The target was the Actinomycetes type II/IV secretion system ATPase TadZ/CpaE, associated with Flp pilus assembly.

Target sequence: MAGSRGKRSGTVVTVFAAKGGCGKTTFATNLAIALHANGARRTCLVDLDLNFGDLAATLTLQPHRALADSLPLSQRAVWSHTSIATYRPGLDCVLAPVRPGAAERIPATQVRALLTLLPTLYEYVVIDTPAQLSTHVLAAFDYSHHHVLLTTPERPALKNLRNTLDMLDLLAFGQTSRSIVVNRANGHAGITAEDIDGVVRNPIAAYLPSTWELSASVNRGVPLAESAPGHPFSLAVRRFADTRIRGGEVVAVNQETGREPPPG

Starting nanobody, numbered sequentially along the chain: EVQLVESGGGLVQAGGSLRLSCAASGSISNILLVGWYRQAPGKQRVVVASIDSDGDITYSNSVKGRFTISRDNAKNTVYLQMNSLKPEDTAVYYCWLLLQDPQLYWGQGTQVTVSS

Backbone model:
């Protein structure tokens, strides 16, 4: 018999970067791998770049079932061109529609409905967003427990992050945590920690190294967190997942008897 | 490059009404959200109303049922109809506009004072 405790709703994490090329999809993918914890936690990775998403190509996935088959009847027509694929047992990916123009038929209210449903099916839902804002991306921000904002140590990227922070501060997304992640933190001459702090003015939750192995992992379709869990990038992503998303909860088995997670 | 000009503020007795207007000009494309926020002296900014690009409207709980946001896309103008005004509504009201490439703009504000 499964444990005697009631079912908990899953945790929704939105990964955003206002500038393309910041490594957002790679980070979101590796974060999902870290949260999945080799099958210990059911995890869904959502490609919300519904027009130009490349998650299927990034993970070398073949779509093998329609997302609509898992939805209430009222939602099935809207999502009829959307696929869900299993990457590993307990790690599923919602993929961008393969048919041109299908994404424009999905109203933001249907994105909200999906994001209400997915946490009832998965312990973690990781949303990879396009760089351009949309009502779909705003829905993701509104329904997330965590906003993960990715940047690089370059002045244009930091300015775009500042604009994003100003927008999020104005819109006041209530019970949502915010984590800033600086990708490619090594080797940028002329940009100091003080420069980053002066623009961002928010704590940095993680610094991720730049490494050629990330490019190789993308080309092979096997995320670095999976293929090289001891790599400094993989360790940094796992540490971020453990401290910022799980809040220090122990993830050793599929069930946890007699232990409450630490407070936030 | 985008300029927002608010008008319509002033002094009004409690229970009264005001209509704020916000005219937008400049290089305006790919608007995602437009709205109003207010800031009373010594207080934090509070968003009171917004309209997204799909036409969906959100109000803060403190103004819901009393304020109505609307827009005229032909005139690039956003309105805030404020009814049943209370002294607590006294603030500088700013319109704001968010573009999809997350550029955020706001105007210089218009004072609303509600006397008891």
């Amino acid at each position: 018999m499964a444990g005697s405790r009631g079912k908990r709703s899953g945790t929704v994490v939105t990964v955003f970067a206002a500038k393309g090329g910041c490594g957002k999809t790679t980070f979101a993918t590796n974060l999902a791998i870290a949260l999945h914890a080799n099958g210990a936690r059911r995890t869904c990775l959502v490609d919300l770049d519904l027009n130009f998403g490349d998650l299927a190509a990034t993970l070398t996935l073949q779509p093998h079932r329609a997302l609509a088959d898992s939805l209430p009847l009222s939602q099935r027509a809207v999502w009829s061109h959307t696929s869900i694929a299993t990457y590993r047992p307990g790690l599923d990916c919602v993929l961008a529609p393969v048919r041109p123009g299908a994404a424009e038929r999905i109203p933001a209210t249907q994105v909200r409905a999906l994001l209400t449903l997915l946490p009832t099916l998965y312990e973690y839902v990781v949303i990879d967003t396009p760089a351009q804002l949309s009502t779909h991306v705003l829905a993701a921000f509104d329904y997330s427990h965590h906003h993960v904002l990715l940047t690089t140590p370059e002045r244009p990227a930091l300015k775009n992050l500042r604009n994003t922070l100003d927008m999020l501060d104005l819109l006041a997304f209530g019970q949502t945590s915010r984590s800033i992640v600086v990708n490619r933190a090594n080797g940028h001459a002329g940009i100091t920690a003080e420069d980053i702090d002066g623009v961002v003015r928010n704590p940095i939750a993680a610094y991720l190294p730049s490494t050629w192995e990330l490019s190789a992992s993308v080309n092979r379709g096997v995320p670095l967190a999976e293929s090289a869990p001891g790599h400094p990038f993989s360790l940094a992503v796992r540490r971020f997942a453990d401290t910022r998303i799980r809040g220090g909860e122990v993830v050793a088995v599929n069930q946890e008897t007699g232990r409450e997670p630490p407070p936030g | 490059e985008v300029q927002l000009v608010e008008s319509g503020g002033g002094l009004v007795q409690a229970g009264g009404s005001l209509r704020l207007s916000c005219a937008a000009s400049g290089s305006i494309s790919n608007i995602l959200l437009v709205g109003w926020y207010r800031q009373a002296p010594g207080k934090q900014r509070v968003v009171v109303a917004s309209i997204d690009s799909d036409g969906d409207i959100t109000y803060s709980n403190s103004v819901k049922g009393r304020f109505t946001i609307s827009r005229d896309n032909a005139k690039n103008t956003v309105y805030l109809q404020m009814n049943s005004l209370k002294p607590e509504d006294t603030a500088v009201y700013y319109c704001w506009l968010l573009l999809q490439d997350p550029q955020l703009y706001w105007g210089q504000g218009t004072q609303v004072t509600v006397s008891s």

All structures and changes in binding described here were computed, not measured.

The first step was L33R+L98Y+P102L, and the short version was much worse predicted binding. In the starting binder, Leu33 of CDR1 had rested on target Leu171, while in CDR3 Leu98 had met target Leu133 and Met167, and Pro102 target Ala18 and Leu133. The variant could not be placed reliably. Added charge and bulk may have suited this nonpolar surface poorly, but no single substitution could be blamed.

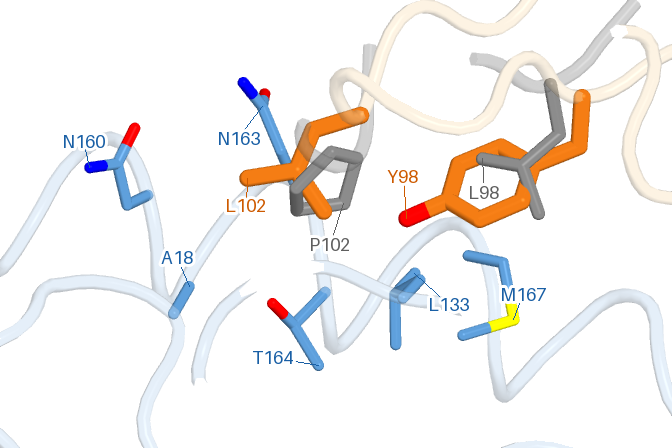
P102L and L98Y near target Ala18, Leu133 and Met167, with old side chains in gray, new ones in orange and target residues in blue. Only one of the repeated predictions is pictured each time, with dashes for its possible hydrogen bonds; the discussion ignores those that don't recur across predictions.

With L33W alone, predicted engagement of the target waned sharply. The binder's leucine had lain against target Leu171, whereas tryptophan left no dependable binding position. Both side chains are hydrophobic, so the size or shape of the indole was the likelier problem.

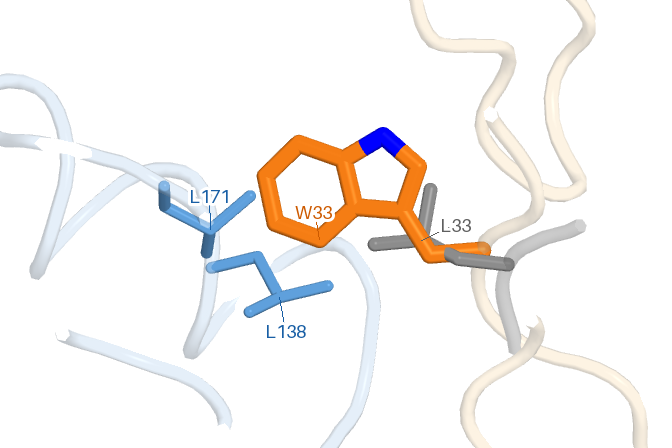
L33W beside target Leu138 and Leu171.

Next came L104D, which the model said greatly weakened the interface. Binder Leu104, in CDR3, had touched target Asp166 and Leu170, and the variant had no credible bound arrangement. Aspartate would bring a negative charge next to both a carboxylate and a nonpolar side chain, plausibly causing repulsion and a cost for shedding water.

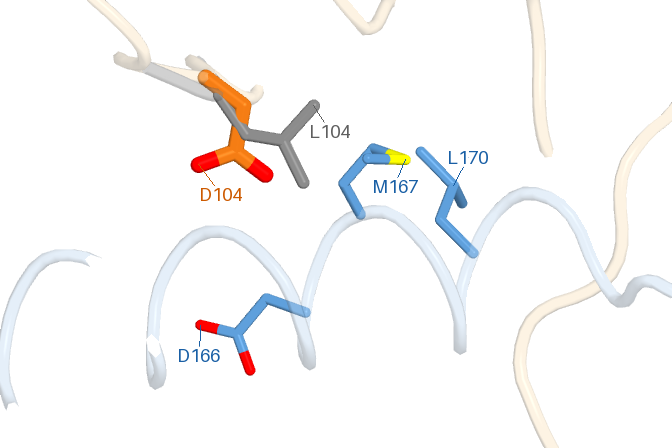
L104D overlaid on the earlier design's pose, with target Asp166, Met167 and Leu170.

For L33Y, predicted affinity fell far below that of the best design so far. The contact between binder Leu33 and target Leu171 gave way to an uncertain placement. Together with the tryptophan result, this suggested that the site had little room for an aromatic ring.

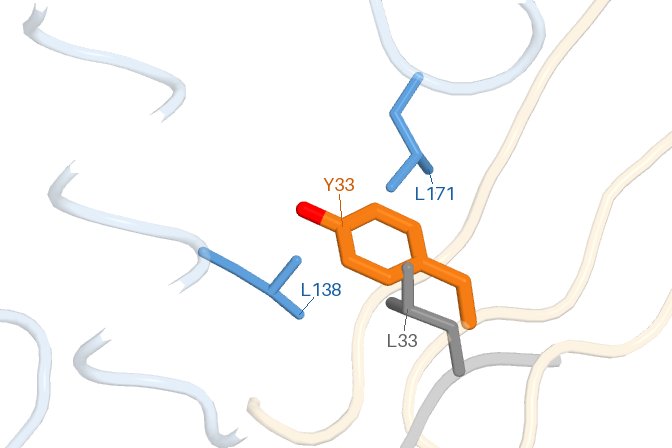
L33Y with target Leu138 and Leu171.

The short version for L32K was that binding was predicted to be much weaker. Binder Leu32, in CDR1, had nestled against target Leu133, Ser134, Thr135 and Leu138, and with lysine no convincing complex emerged. A charged amine was probably hard to accommodate in a patch with no acidic partner for it.

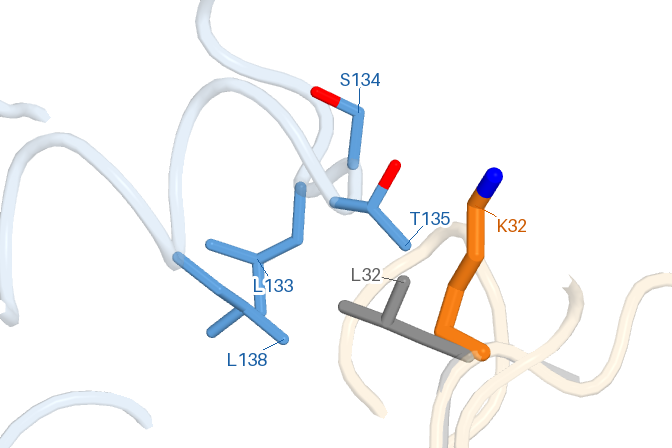
L32K overlaid on the earlier design's pose, with target Leu133, Ser134, Thr135 and Leu138.

Modelled engagement by the D52N+D54P+L104F variant dropped steeply. Binder Asp52 and Asp54, in CDR2, had both met target Thr135, the latter through a hydrogen bond, and binder Leu104 had lain against target Asp166 and Leu170. The new contacts could not be established. Proline cannot make that side-chain hydrogen bond and also constrains the backbone, but its effect was inseparable from those of the other substitutions.

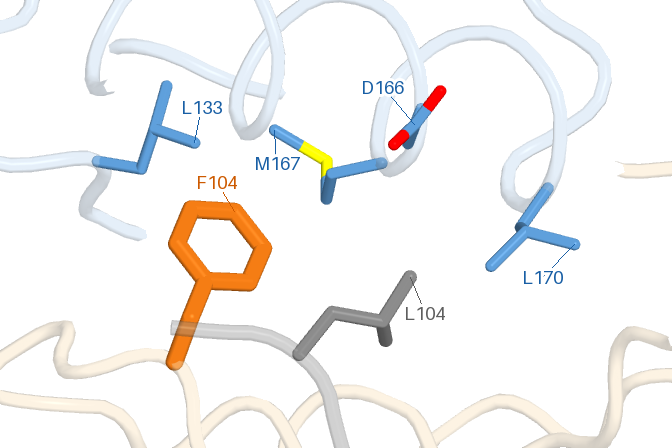
L104F near target Leu133, Asp166, Met167 and Leu170.

The model said L104Q left the interface about as strong as before, and the starting design was kept. Where binder Leu104 had pressed on target Asp166 and Leu170, glutamine only grazed those residues, Asn163 and Met167. The binder shifted, gaining hydrogen bonds from its Tyr37 to the target Leu170 backbone and from its Gln100 to target Gln132, while its Trp106 reached Leu170. It lost the contacts of its Val47, Leu98 and Pro102 with target Leu170, Leu133 and Ala18, respectively. These changes may have cancelled out. Tolerance of a neutral amide suggested that aspartate had suffered from its charge more than from polarity itself.

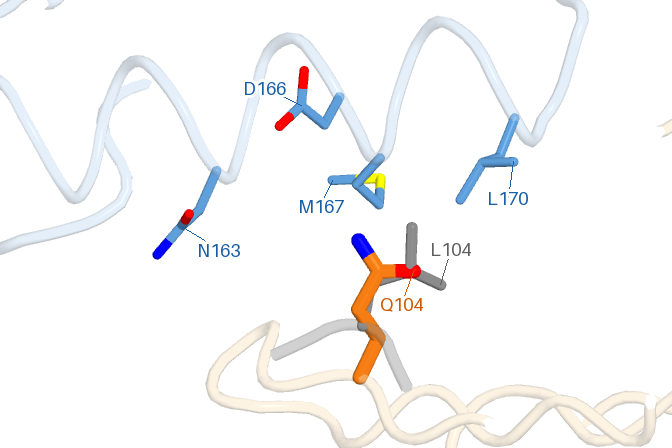
L104Q among target Asn163, Asp166, Met167 and Leu170.

For L32H, expected affinity fell a long way relative to the best design so far. Binder Leu32 had covered target Leu133, Ser134, Thr135 and Leu138, but histidine gave no trustworthy fit. Since a mostly neutral polar ring fared poorly, as lysine had, the patch seemed to prefer an aliphatic side chain.

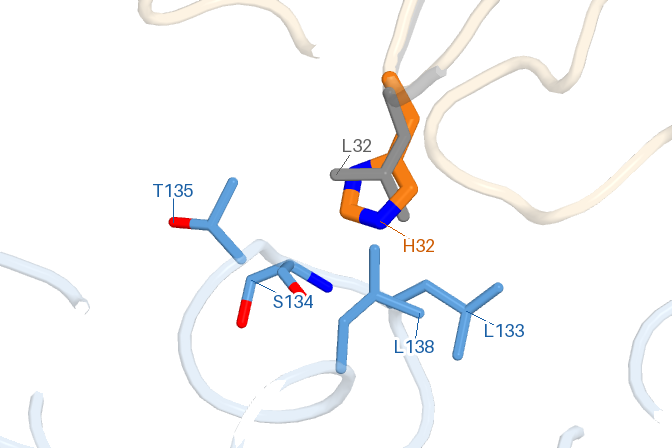
L32H overlaid on the earlier design's pose, with target Leu133, Ser134, Thr135 and Leu138.

In short, L32W+D54L+W96K was expected to make binding much worse. It altered binder Leu32 on the patch around target Leu133, removed the Asp54 side chain that had bonded to target Thr135, and put a charge where Trp96 of CDR3 had covered target Leu170 and Leu171. The variant's position was unresolved, and any of these substitutions could have been responsible.

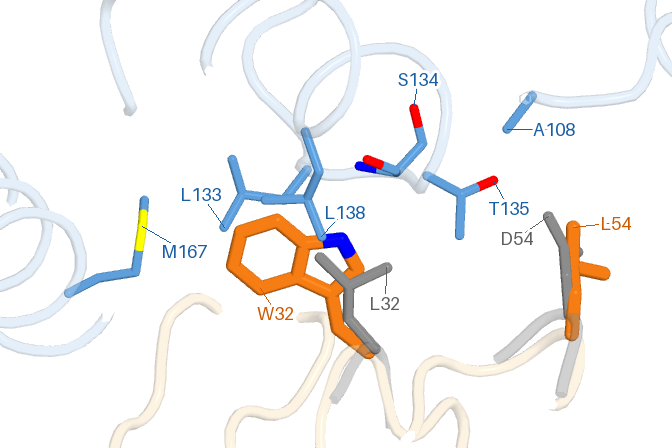
L32W and D54L overlaid on the earlier design's pose, near target Leu133, Thr135 and Leu138.

With L98I, predicted engagement intensified greatly, and this variant became the best design so far. Binder Leu98 had touched target Leu133 and Met167, whereas isoleucine kept Met167 and exchanged Leu133 for Leu171. The two side chains have the same size and differ in where they branch, so the gain probably came from a better fit of shape against this hydrophobic surface.

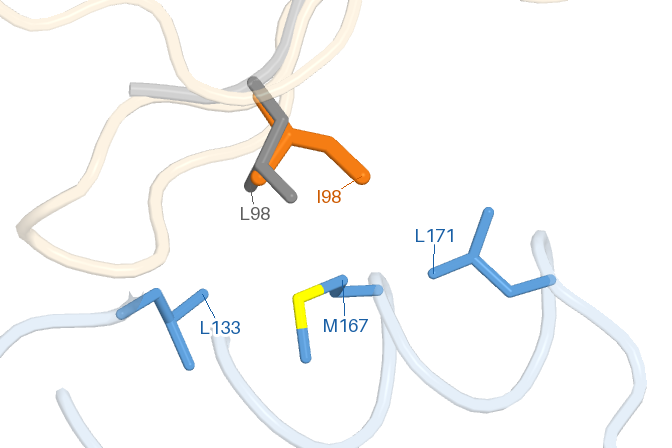
L98I with target Leu133, Met167 and Leu171.

On that background, the model said L33P+P102R+L104Y severely weakened the interface. Binder Leu33 had met target Leu171, Pro102 had sat against target Phe16, Ala18 and Leu133, and Leu104 against target Asp166 and Leu170. No reliable complex remained. Arginine in a nonpolar recess was one plausible cause, though proline in CDR1 or the bulkier tyrosine could also have mattered.

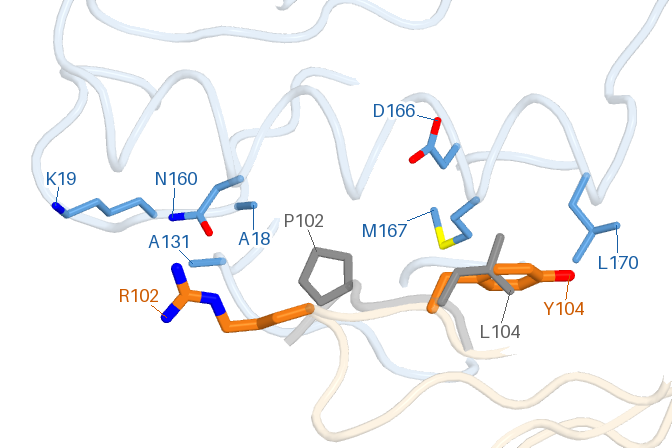
P102R and L104Y overlaid on the earlier design's pose, near target Ala18, Asn160, Asp166 and Leu170.

For P102V, predicted affinity rose above the best design so far, and the substitution was carried forward with L98I. Binder Val102 retained proline's contacts with target Phe16, Ala18 and Leu133, added Asn163 and Thr164, and formed a hydrogen bond from its backbone to Asn163. Valine may have filled the recess more fully, and removing the proline ring freed a backbone NH and perhaps let the loop settle.

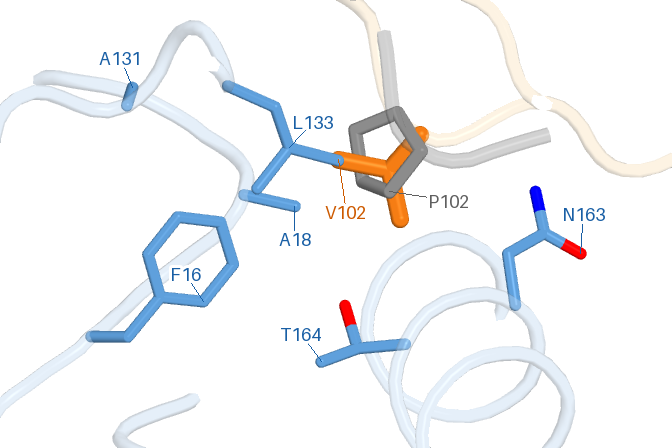
P102V among target Phe16, Ala18, Leu133, Asn163 and Thr164.

The short version for L32F+L33F+V102I was far worse modelled binding. Binder Phe32 kept target Leu133, Ser134 and Thr135 but lost Leu138, which binder Phe33 now touched along with Leu171. Binder Ile102 reproduced valine's contacts. The nanobody moved, its Asp52 leaving target Thr135, its Gln100 losing packing against target Leu133, and its Leu104 trading target Leu170 for Asn163. The adjacent rings may have pushed it out of place, although this step did not isolate them.

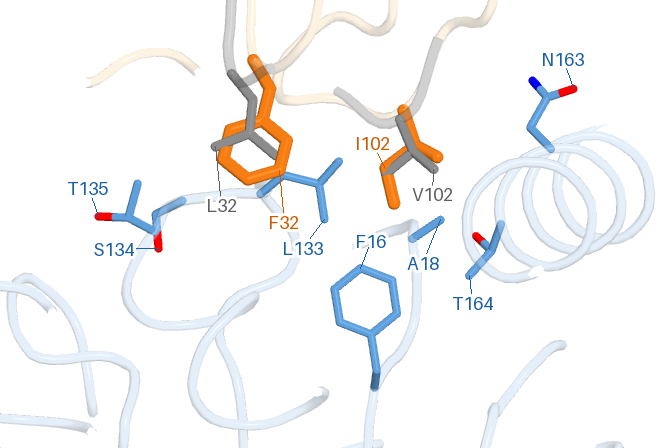
V102I and L32F with target Phe16, Ala18, Leu133, Thr135 and Asn163.

Computed engagement by the L33V+S50N+I98G variant intensified, making it the best design so far. Binder Val33 kept leucine's contact with target Leu171. In CDR2, Ser50 had lacked a steady partner, whereas Asn50 hydrogen-bonded to the backbone of target Leu170. Binder Gly98 only brushed target Met167, giving up isoleucine's packing there and on Leu171. The binder shifted, its framework Arg45 forming a salt bridge with target Asp166 and its Val102 exchanging target Thr164 for Asn160 and Met167. Smaller side chains may have allowed a new seating whose polar bonds outweighed the lost packing, but the credit belonged to the combination.

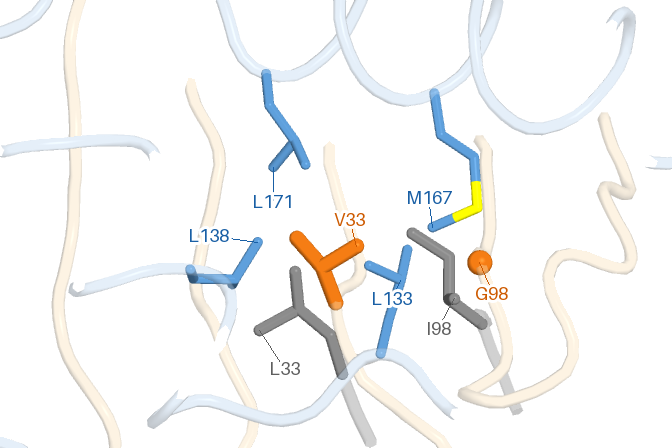
L33V and I98G near target Leu133, Leu138, Met167 and Leu171.

According to the model, Q100K left the strength of the interface essentially intact, and it was not adopted. Like Gln100, binder Lys100 lay against target Leu133 and shared a backbone-to-backbone hydrogen bond with it, though binder Leu32 lost touch with target Thr135. A bond made by the main chain probably explained the tolerance for a different side chain.

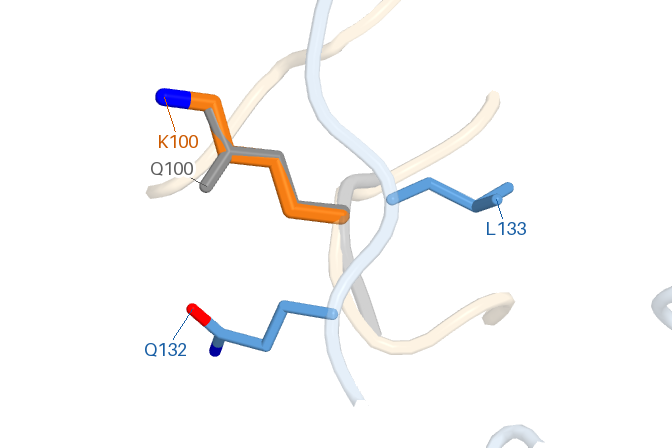
Q100K beside target Gln132 and Leu133.

For L99F, predicted affinity stayed level with the best design so far, which was retained. Leucine and phenylalanine at this CDR3 position both merely skimmed target Met167, which gained a contact with binder Trp96 and lost one with Val102. The position appeared too peripheral for the ring to add much.

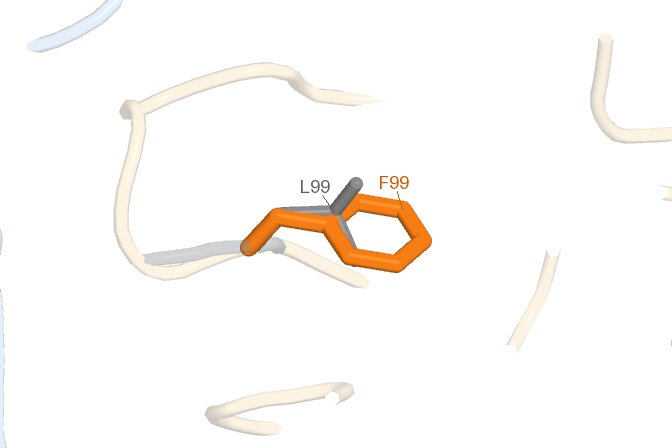
L99F, with no target residue close enough to be drawn.

The best design overall carried L33V+S50N+L98G+P102V and was predicted to bind far better than the starting nanobody.

Final sequence: EVQLVESGGGLVQAGGSLRLSCAASGSISNILVVGWYRQAPGKQRVVVANIDSDGDITYSNSVKGRFTISRDNAKNTVYLQMNSLKPEDTAVYYCWLGLQDVQLYWGQGTQVTVSS

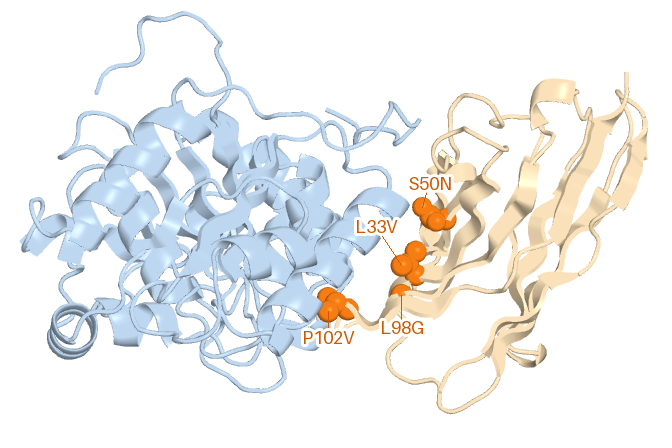
The final complex, with the target in pale blue, the binder in pale orange and side chains that differ from the start as orange spheres.

Overall, the predictions favored compact nonpolar side chains against this target's hydrophobic surface: binder Leu32 on target Leu133 and Leu138, Val33 on target Leu171, and Val102 by target Phe16 and Ala18. Binder Trp96 and framework Tyr37 and Val47 gathered around target Leu170, though none was tested alone. Binder position 98 depended on context, with isoleucine favored over leucine as a single substitution and glycine favored in company with Val33 and Asn50.

Around that core, the preferred model had hydrogen bonds from binder Asn50 to the target Leu170 backbone, Asp54 to target Thr135 and Thr58 to target Arg259, plus the salt bridge from Arg45 to target Asp166. The binder backbone at 100 and 102 bonded to target Leu133 and Asn163, respectively. Phe99, Lys100 and Gln104 were each tolerated in the binder without gain. The predictions argued against lysine or histidine at 32, large aromatics at 33 and aspartate at 104, and, less directly, against combinations that added bulk or charge to the hydrophobic core.